# Designing a minibinder against a HIRAN domain-containing protein

The starting design is an 86-residue helical minibinder that rests two helices against a HIRAN domain-containing protein.

Target sequence, possibly one domain of the protein: MSQMRTYIVGSVHHKGAREAIADLRTDEVLTLRREPHNQYDRNAVAVYDACGQMLGYIPRQDAPAVAKVLDLKLPAVAKCRAKGTTSVEINWETKQYEQQP

Starting design: PRSEAERRWLRRLRRQIRYFMFLRRQYLAFRARRRGRRHRRRRRRGHRIEPFNPAQVAANIAAMLEQMRRNPRAARLFLEYLRRRQ

Modelled complex:
């Protein structure tokens, strides 16, 4: 099992996202959605809360690693690291081609 | 009779259950198509930008189930949701 710590950006651009982030609980499941055709970043990964509310995106510096995990079809689970924050922890299955920091 | 924080929490939990059911339906529909040999007709539906990743959806479903299992109130609300739908 491999882990990455990251955060959510761009929430100001999504209706209801800031309020939804404020309601996040520690360890609450977040869902990741790959957007390979995003016109601003081909590595874009959108983040949704457990209600299906769009919260924002993984930042550009972390998006390539997360996108690679998702594009390899490795199941990844994201969760809120600290209630009411944009802090995110992502865990996925460890394989011999695991991402190295 | 409930505090604002509790009402907010319950409303949020019901939304989480709806989203969980939505993901589960997508996953079950995907599996049914594979059993029914529909995977052979699987084609580009234009660019509906399908973010569907079966392994990711299954992992999210499992994580949300584990989250609900740890919270007995979530389990009760889930059963209430199912009864209200039928």
């Amino acid at each position: 099992m491999s882990q990455m710590r990251t955060y959510i950006v761009g929430s100001v651009h999504h209706k209801g996202a800031r309020e939804a982030i404020a309601d996040l609980r520690t360890d609450e499941v977040l869902t990741l959605r790959r957007e390979p055709h995003n016109q601003y970043d081909r590595n874009a990964v959108a983040v949704y809360d457990a209600c299906g509310q769009m919260l924002g995106y993984i930042p550009r510096q972390d998006a390539p690693a997360v996108a690679k995990v998702l594009d390899l079809k490795l199941p990844a689970v994201a969760k809120c690291r600290a209630k009411g924050t944009t802090s995110v922890e992502i865990n996925w299955e460890t394989k011999q081609y695991e991402q190295q920091p | 009779p409930r505090s604002e924080a509790e009402r907010r929490w319950l409303r949020r939990l019901r939304r989480q259950i709806r989203y969980f059911m939505f993901l589960r339906r997508q996953y079950l529909a995907f599996r049914a198509r594979r059993r029914g040999r529909r995977h052979r007709r699987r084609r580009r539906r234009g660019h509906r930008i399908e973010p569907f990743n079966p392994a990711q959806v299954a992992a999210n479903i499992a994580a949300m189930l584990e989250q609900m299992r740890r919270n007995p109130r979530a389990a009760r609300l889930f059963l209430e949701y199912l009864r209200r739908r039928q």

In helix 1, binder Arg8 and Arg12 pair with acidic target side chains, while Arg15, Gln16 and Tyr19 gather around the target loop from Ala50 to Gly52. Helix 2 lies along target Val29, Thr31 and the stretch from Pro75 to Val77.

All structures and outcomes here come from computation, and none from experiment. Each mutant is made from, and compared with, the best design so far, called the parent sequence.

## 1. R8L and R12T

The R8L/R12T mutant is predicted to bind far less strongly, and it has no reliable modeled position on the target. In the parent, binder Arg8 forms a salt bridge with target Asp23, and Arg12 forms them with target Glu28 and Asp49. Neutral side chains cannot replace these pairings, a plausible cause, although the two changes cannot be separated.

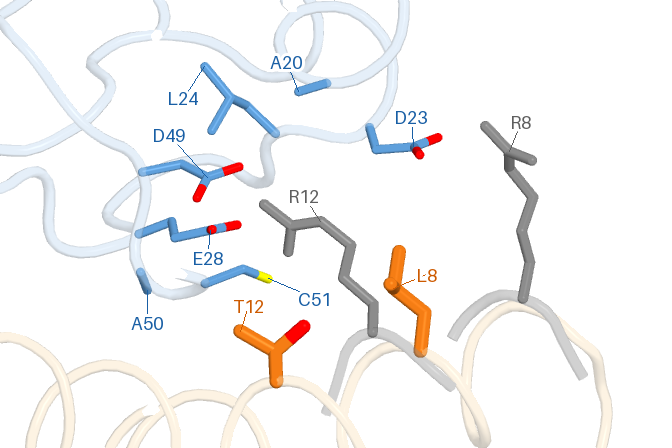
R8L and R12T laid onto the earlier pose near target Asp23, Glu28 and Asp49, with old side chains gray, new ones orange and target residues blue. The close-ups each come from a single predicted structure, whose polar contacts are dashed; the text counts only contacts that most of the models share.

## 2. R8E and N60D

For the R8E/N60D mutant, predicted binding is much worse, with no dependable pose. Binder Glu8 would face target Asp23 with a like charge, and Asp60 would put a charge where Asn60 rests against target Thr31. Either could be costly.

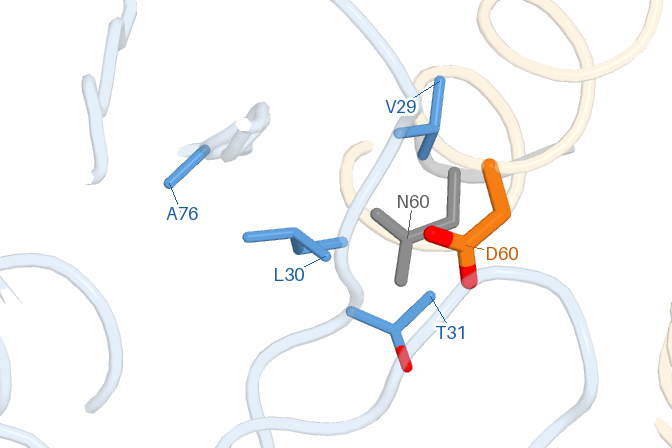
N60D laid onto the earlier pose beside target Val29, Leu30, Thr31 and Ala76.

## 3. Q16I and N60T

Modeled together, Q16I and N60T appear to impair binding severely. Isoleucine cannot make the hydrogen bond from binder Gln16 to target Glu28, and threonine reshapes the side chain facing target Thr31. The binder's placement becomes too uncertain to show whether either matters.

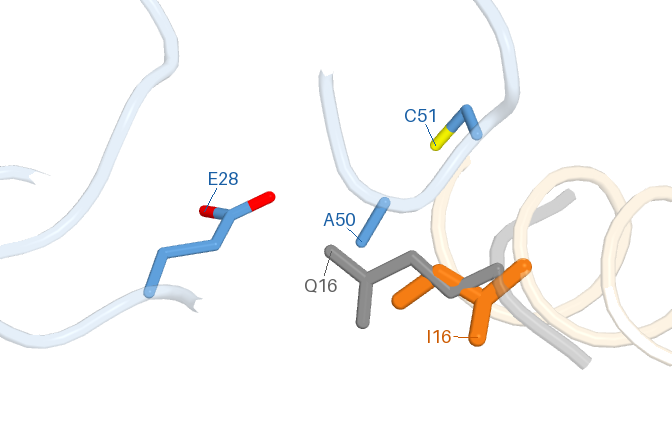
Q16I near target Glu28, Ala50 and Cys51.

## 4. Q16E and Y19K

Against the parent sequence, Q16E with Y19K is predicted to give a far poorer binder, again without a trustworthy pose. Binder Glu16 would sit beside acidic target Glu28. Lys19 gives up the ring that covers target Ala50, Cys51 and Gly52, a patch probably ill suited to charge.

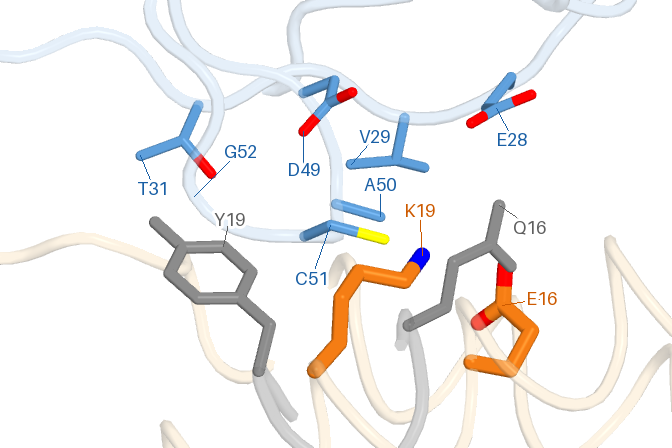
Y19K and Q16E near target Glu28, Thr31 and Ala50 to Gly52.

## 5. R48H and N60T

The R48H/N60T mutant is predicted to bind more strongly. Binder loop position 48 makes no lasting contact with either side chain. Thr60 only grazes target Val29 to Thr31, Ala76 and Val77, while binder Gln67 moves its hydrogen bond from the backbone of target Val29 to that of Asp27. Neither change can claim the gain alone, but N60T is evidently tolerated here. Both enter the parent sequence.

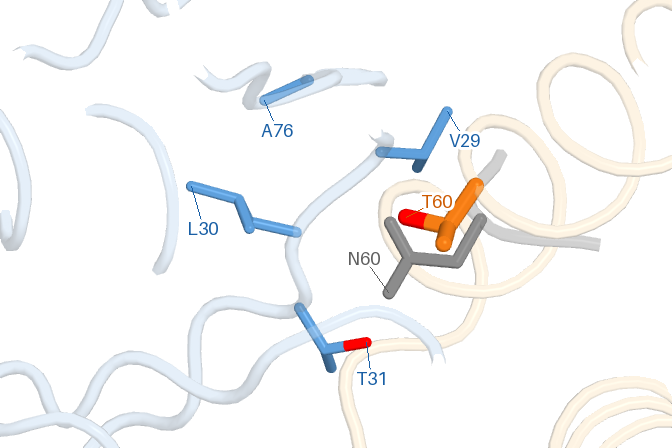
N60T among target Val29, Leu30, Thr31 and Ala76.

## 6. Y19F and Q56K

For the Y19F/Q56K mutant, computed binding is far worse, and no convincing pose emerges. Binder Phe19 keeps its ring but lacks the hydroxyl that bonds to target Thr31. Lys56 brings a charge to where glutamine lies against target Leu70 and Ala76, and those nonpolar neighbors may accommodate it poorly.

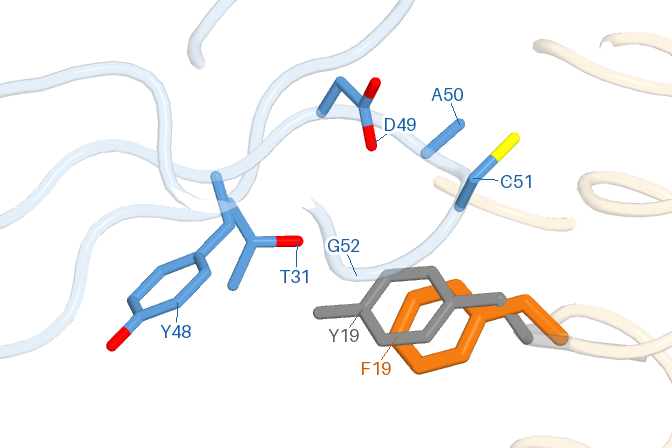
Y19F near target Thr31 and Tyr48 to Gly52.

## 7. R15H and H48I

In the model, R15H with H48I appears to weaken binding greatly. Binder His15 touches target Cys51 just as arginine does, and position 48 still has no stable partner. The contacts do not explain the loss.

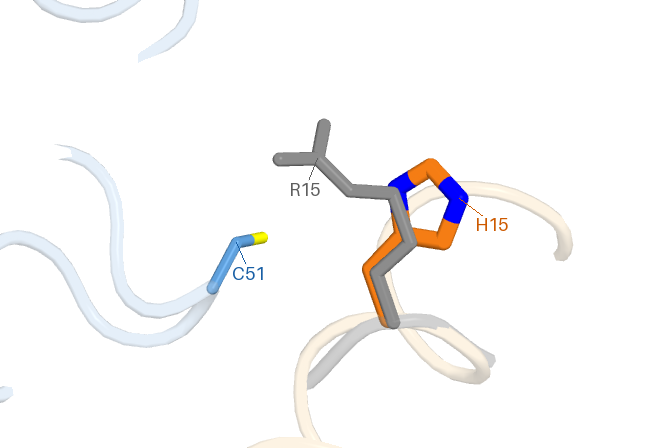
R15H beside target Cys51.

## 8. R12L and Y19I

R12L with Y19I is predicted to leave the binder much poorer, with no well-defined placement. Binder Leu12 cannot form salt bridges with target Glu28 and Asp49, and Ile19 offers no flat ring to target Ala50 through Gly52. Nonpolar character alone seems insufficient for this pair of positions.

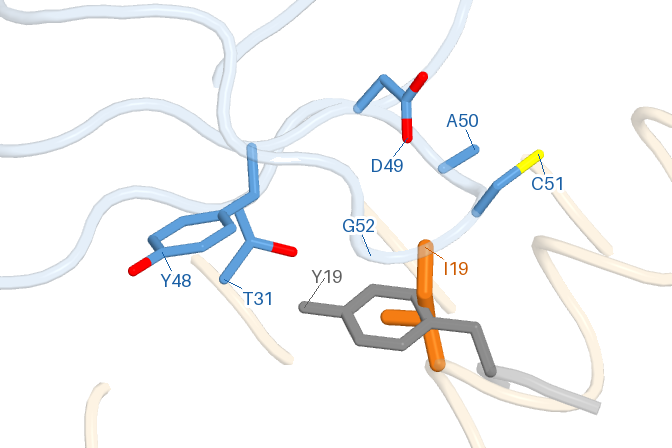
Y19I laid onto the earlier pose near target Thr31 and Tyr48 to Gly52.

## 9. A55P

The A55P mutant is expected to bind more tightly. Binder Ala55, at the start of helix 2, touches target Pro75; proline keeps that contact and also reaches target Lys73. Proline often suits the first turn of a helix, so a stiffer backbone may add to the benefit of wider packing. This change is carried forward.

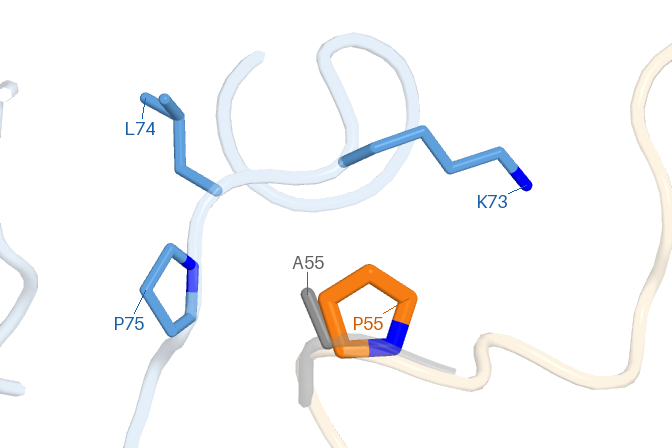
A55P beside target Lys73, Leu74 and Pro75.

## 10. I49F and N53P

For the I49F/N53P mutant, the modeled interface is worse. Binder Ile49 brushes target Pro36, whereas phenylalanine finds no regular partner. Pro53 cannot donate the hydrogen bond that Asn53 gives to the backbone of target Leu70, which may loosen helix 2: binder Gln56 and Gln67 lose their packing against target Ala76 and Val29, respectively.

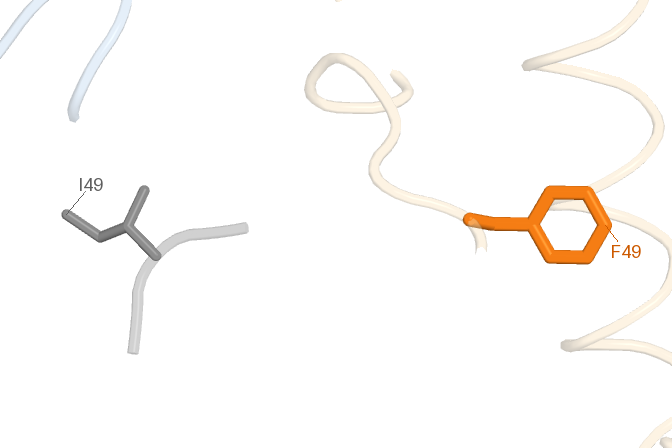
I49F with the old binder laid onto the new pose, and no target residue close enough to draw.

## 11. Y19F and L77V

The combination of Y19F and L77V appears to enhance binding in the model. Binder Phe19 still covers target Ala50 to Gly52 but loses the hydrogen bond to target Thr31, which is therefore dispensable here. Binder position 77, in helix 3, has no persistent target contact before or after, so the contacts leave the gain unexplained. Both changes are kept. The tolerance of phenylalanine also casts suspicion on Q56K in mutant 6.

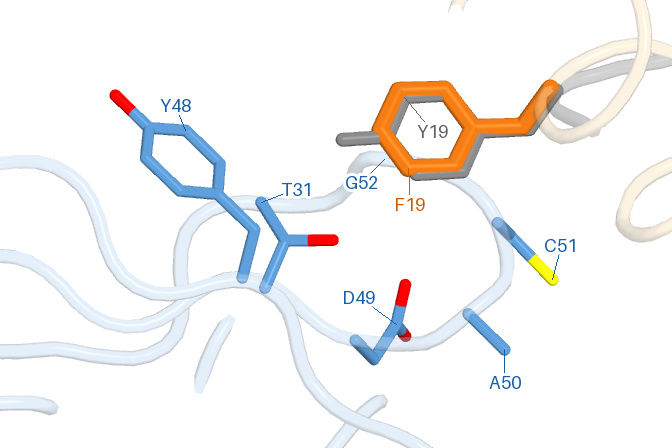
Y19F near target Thr31, Ala50, Cys51 and Gly52.

## 12. A59N

Against the parent sequence, A59N is predicted to give a poorer binder. Binder Asn59 touches target Pro75 as alanine does, but binder Asn53 loses its bond to the target Leu70 backbone. New contacts from binder Glu50 to target Arg33, and from binder Phe52 to target Thr31 and Arg33, do not compensate. The larger, polar side chain may unsettle a close fit.

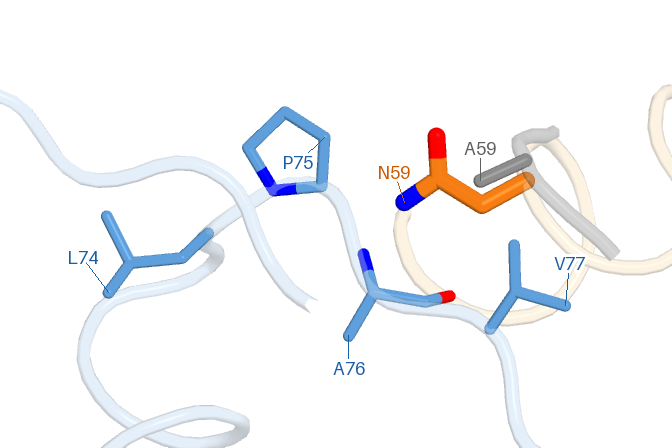
A59N beside target Leu74 to Val77.

## 13. F19Y and A59Q

The F19Y/A59Q mutant is predicted to bind much less strongly, and its pose shifts. Binder Gln59 leaves target Pro75 for Thr31 and Leu32, while Tyr19 loses target Ala50. Helix 1 gains contacts elsewhere, but binder Asn53 and Gln56 release target Leu70, and Pro55 releases target Lys73. Since tyrosine fits the earlier pose, the bulk at position 59 is the likelier cause.

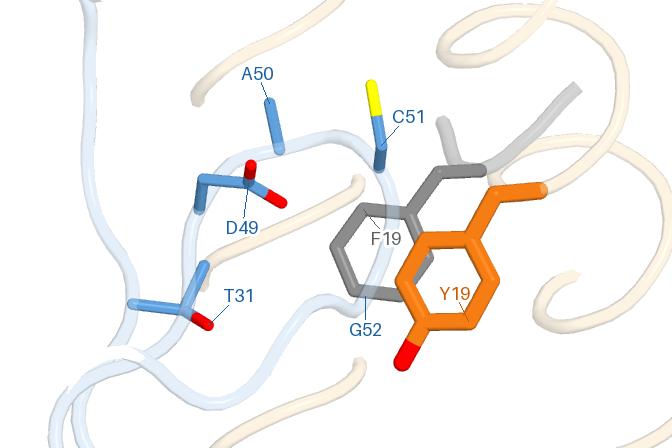
F19Y near target Thr31 and Asp49 to Gly52.

## 14. W9E and Q16I

For the W9E/Q16I mutant, predicted binding is about the same, and the parent stays. Binder Glu9 gains a salt bridge to target Arg25 where tryptophan has no steady contact, and Ile16 rests on target Ala50 as glutamine does. However, binder Arg12 loses target Asp49 and Cys51 and approaches the like-charged Arg25, so gains and losses may cancel. Gln16 already lacks its Glu28 bond in this parent, and isoleucine is tolerated, so Q16I alone may not explain mutant 3.

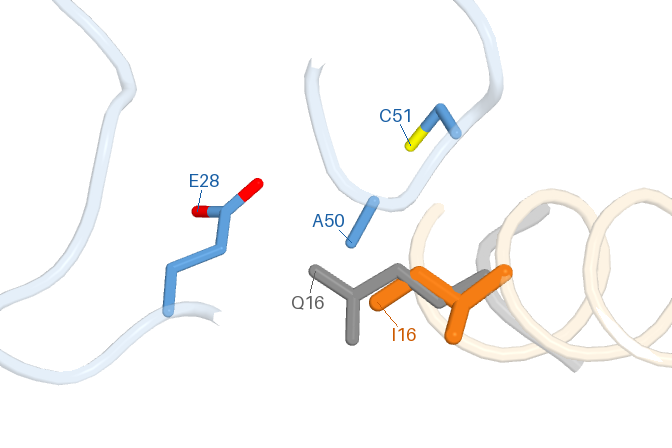
Q16I beside target Glu28, Ala50 and Cys51.

## 15. P1G

The modeled change P1G appears to leave binding essentially unaffected. The binder's first residue makes no lasting target contact as either proline or glycine, which fits the neutral result. The parent is retained.

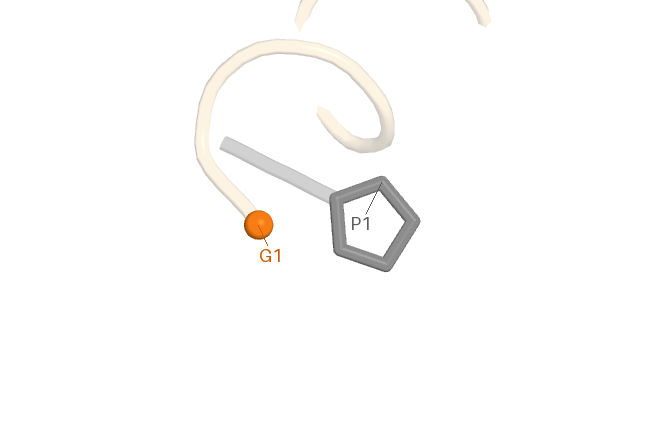
P1G, with no target residue close enough to draw.

## 16. F19Y and A59G

F19Y with A59G is predicted to leave the binder poorer. Binder Tyr19 restores the hydrogen bond to target Thr31, but Gly59 loses target Pro75 and only skims Ala76 and Val77. Binder Ala63 also loses target Val77. Glycine removes a packing methyl group and tends to destabilize helices, though the return to tyrosine may share the cost.

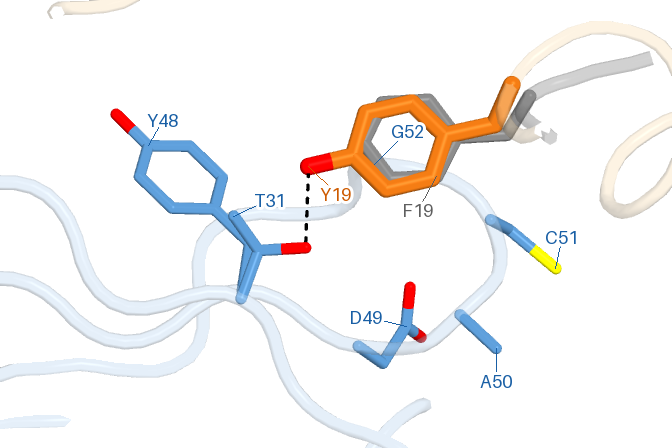
F19Y beside target Thr31 and Tyr48 to Gly52.

## 17. N53K and T60I

The N53K/T60I mutant is expected to bind far less strongly. Binder Lys53 trades the bond to the target Leu70 backbone for a position near target Lys73, where repulsion is likely. Ile60 presses on target Thr31 where threonine only grazes it, and binder Met64 loses target Ala50. Crowding may therefore contribute too.

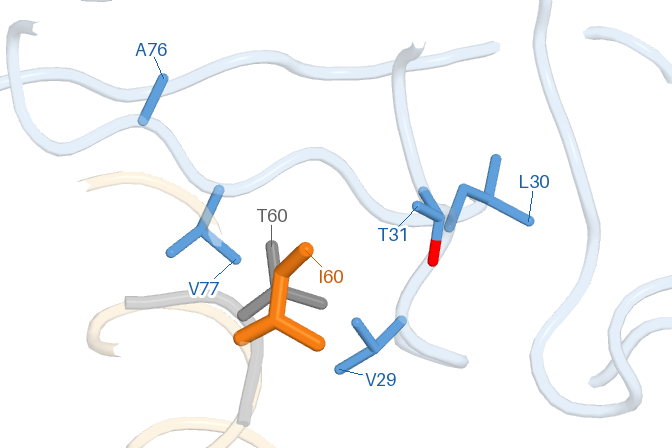
T60I among target Val29 to Thr31, Ala76 and Val77.

## The resulting design

Mutant 11 is the best overall, carrying Y19F, R48H, A55P, N60T and L77V. Its interface is modeled with confidence, and it is predicted to bind far better than the starting design.

Final sequence: PRSEAERRWLRRLRRQIRFFMFLRRQYLAFRARRRGRRHRRRRRRGHHIEPFNPPQVAATIAAMLEQMRRNPRAARVFLEYLRRRQ

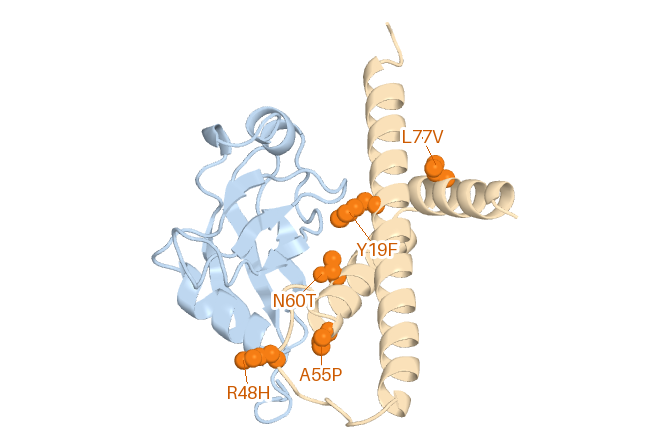
The final complex, with the target pale blue, the binder pale orange and side chains that differ from the start as orange spheres.

## What this target wants

On binder helix 1, the predictions favor arginine at 12, paired with target Glu28 and Asp49, and an aromatic ring at 19 over target Ala50 to Gly52, with phenylalanine sufficient. Arg15 and Gln16 pack against the same loop, though position 16 can accept isoleucine.

Around helix 2, they favor binder Asn53 bonded to the target Leu70 backbone, proline at 55 against target Lys73, and neutral glutamine at 56 against target Leu70 and Ala76. Position 59 suits alanine, small enough to fit against target Pro75 while still offering a methyl group, and position 60 accepts a compact threonine. Binder Ala63 and Met64 supply nonpolar packing around target Val29, and Gln67 bonds to the target Asp27 backbone.

The predictions argue against enlarging position 59. On weaker evidence from paired changes, they also discourage glycine there, removing the charge at 12 or the ring at 19, lysine at 53 or 56, and acidic side chains facing target Asp23 or Glu28.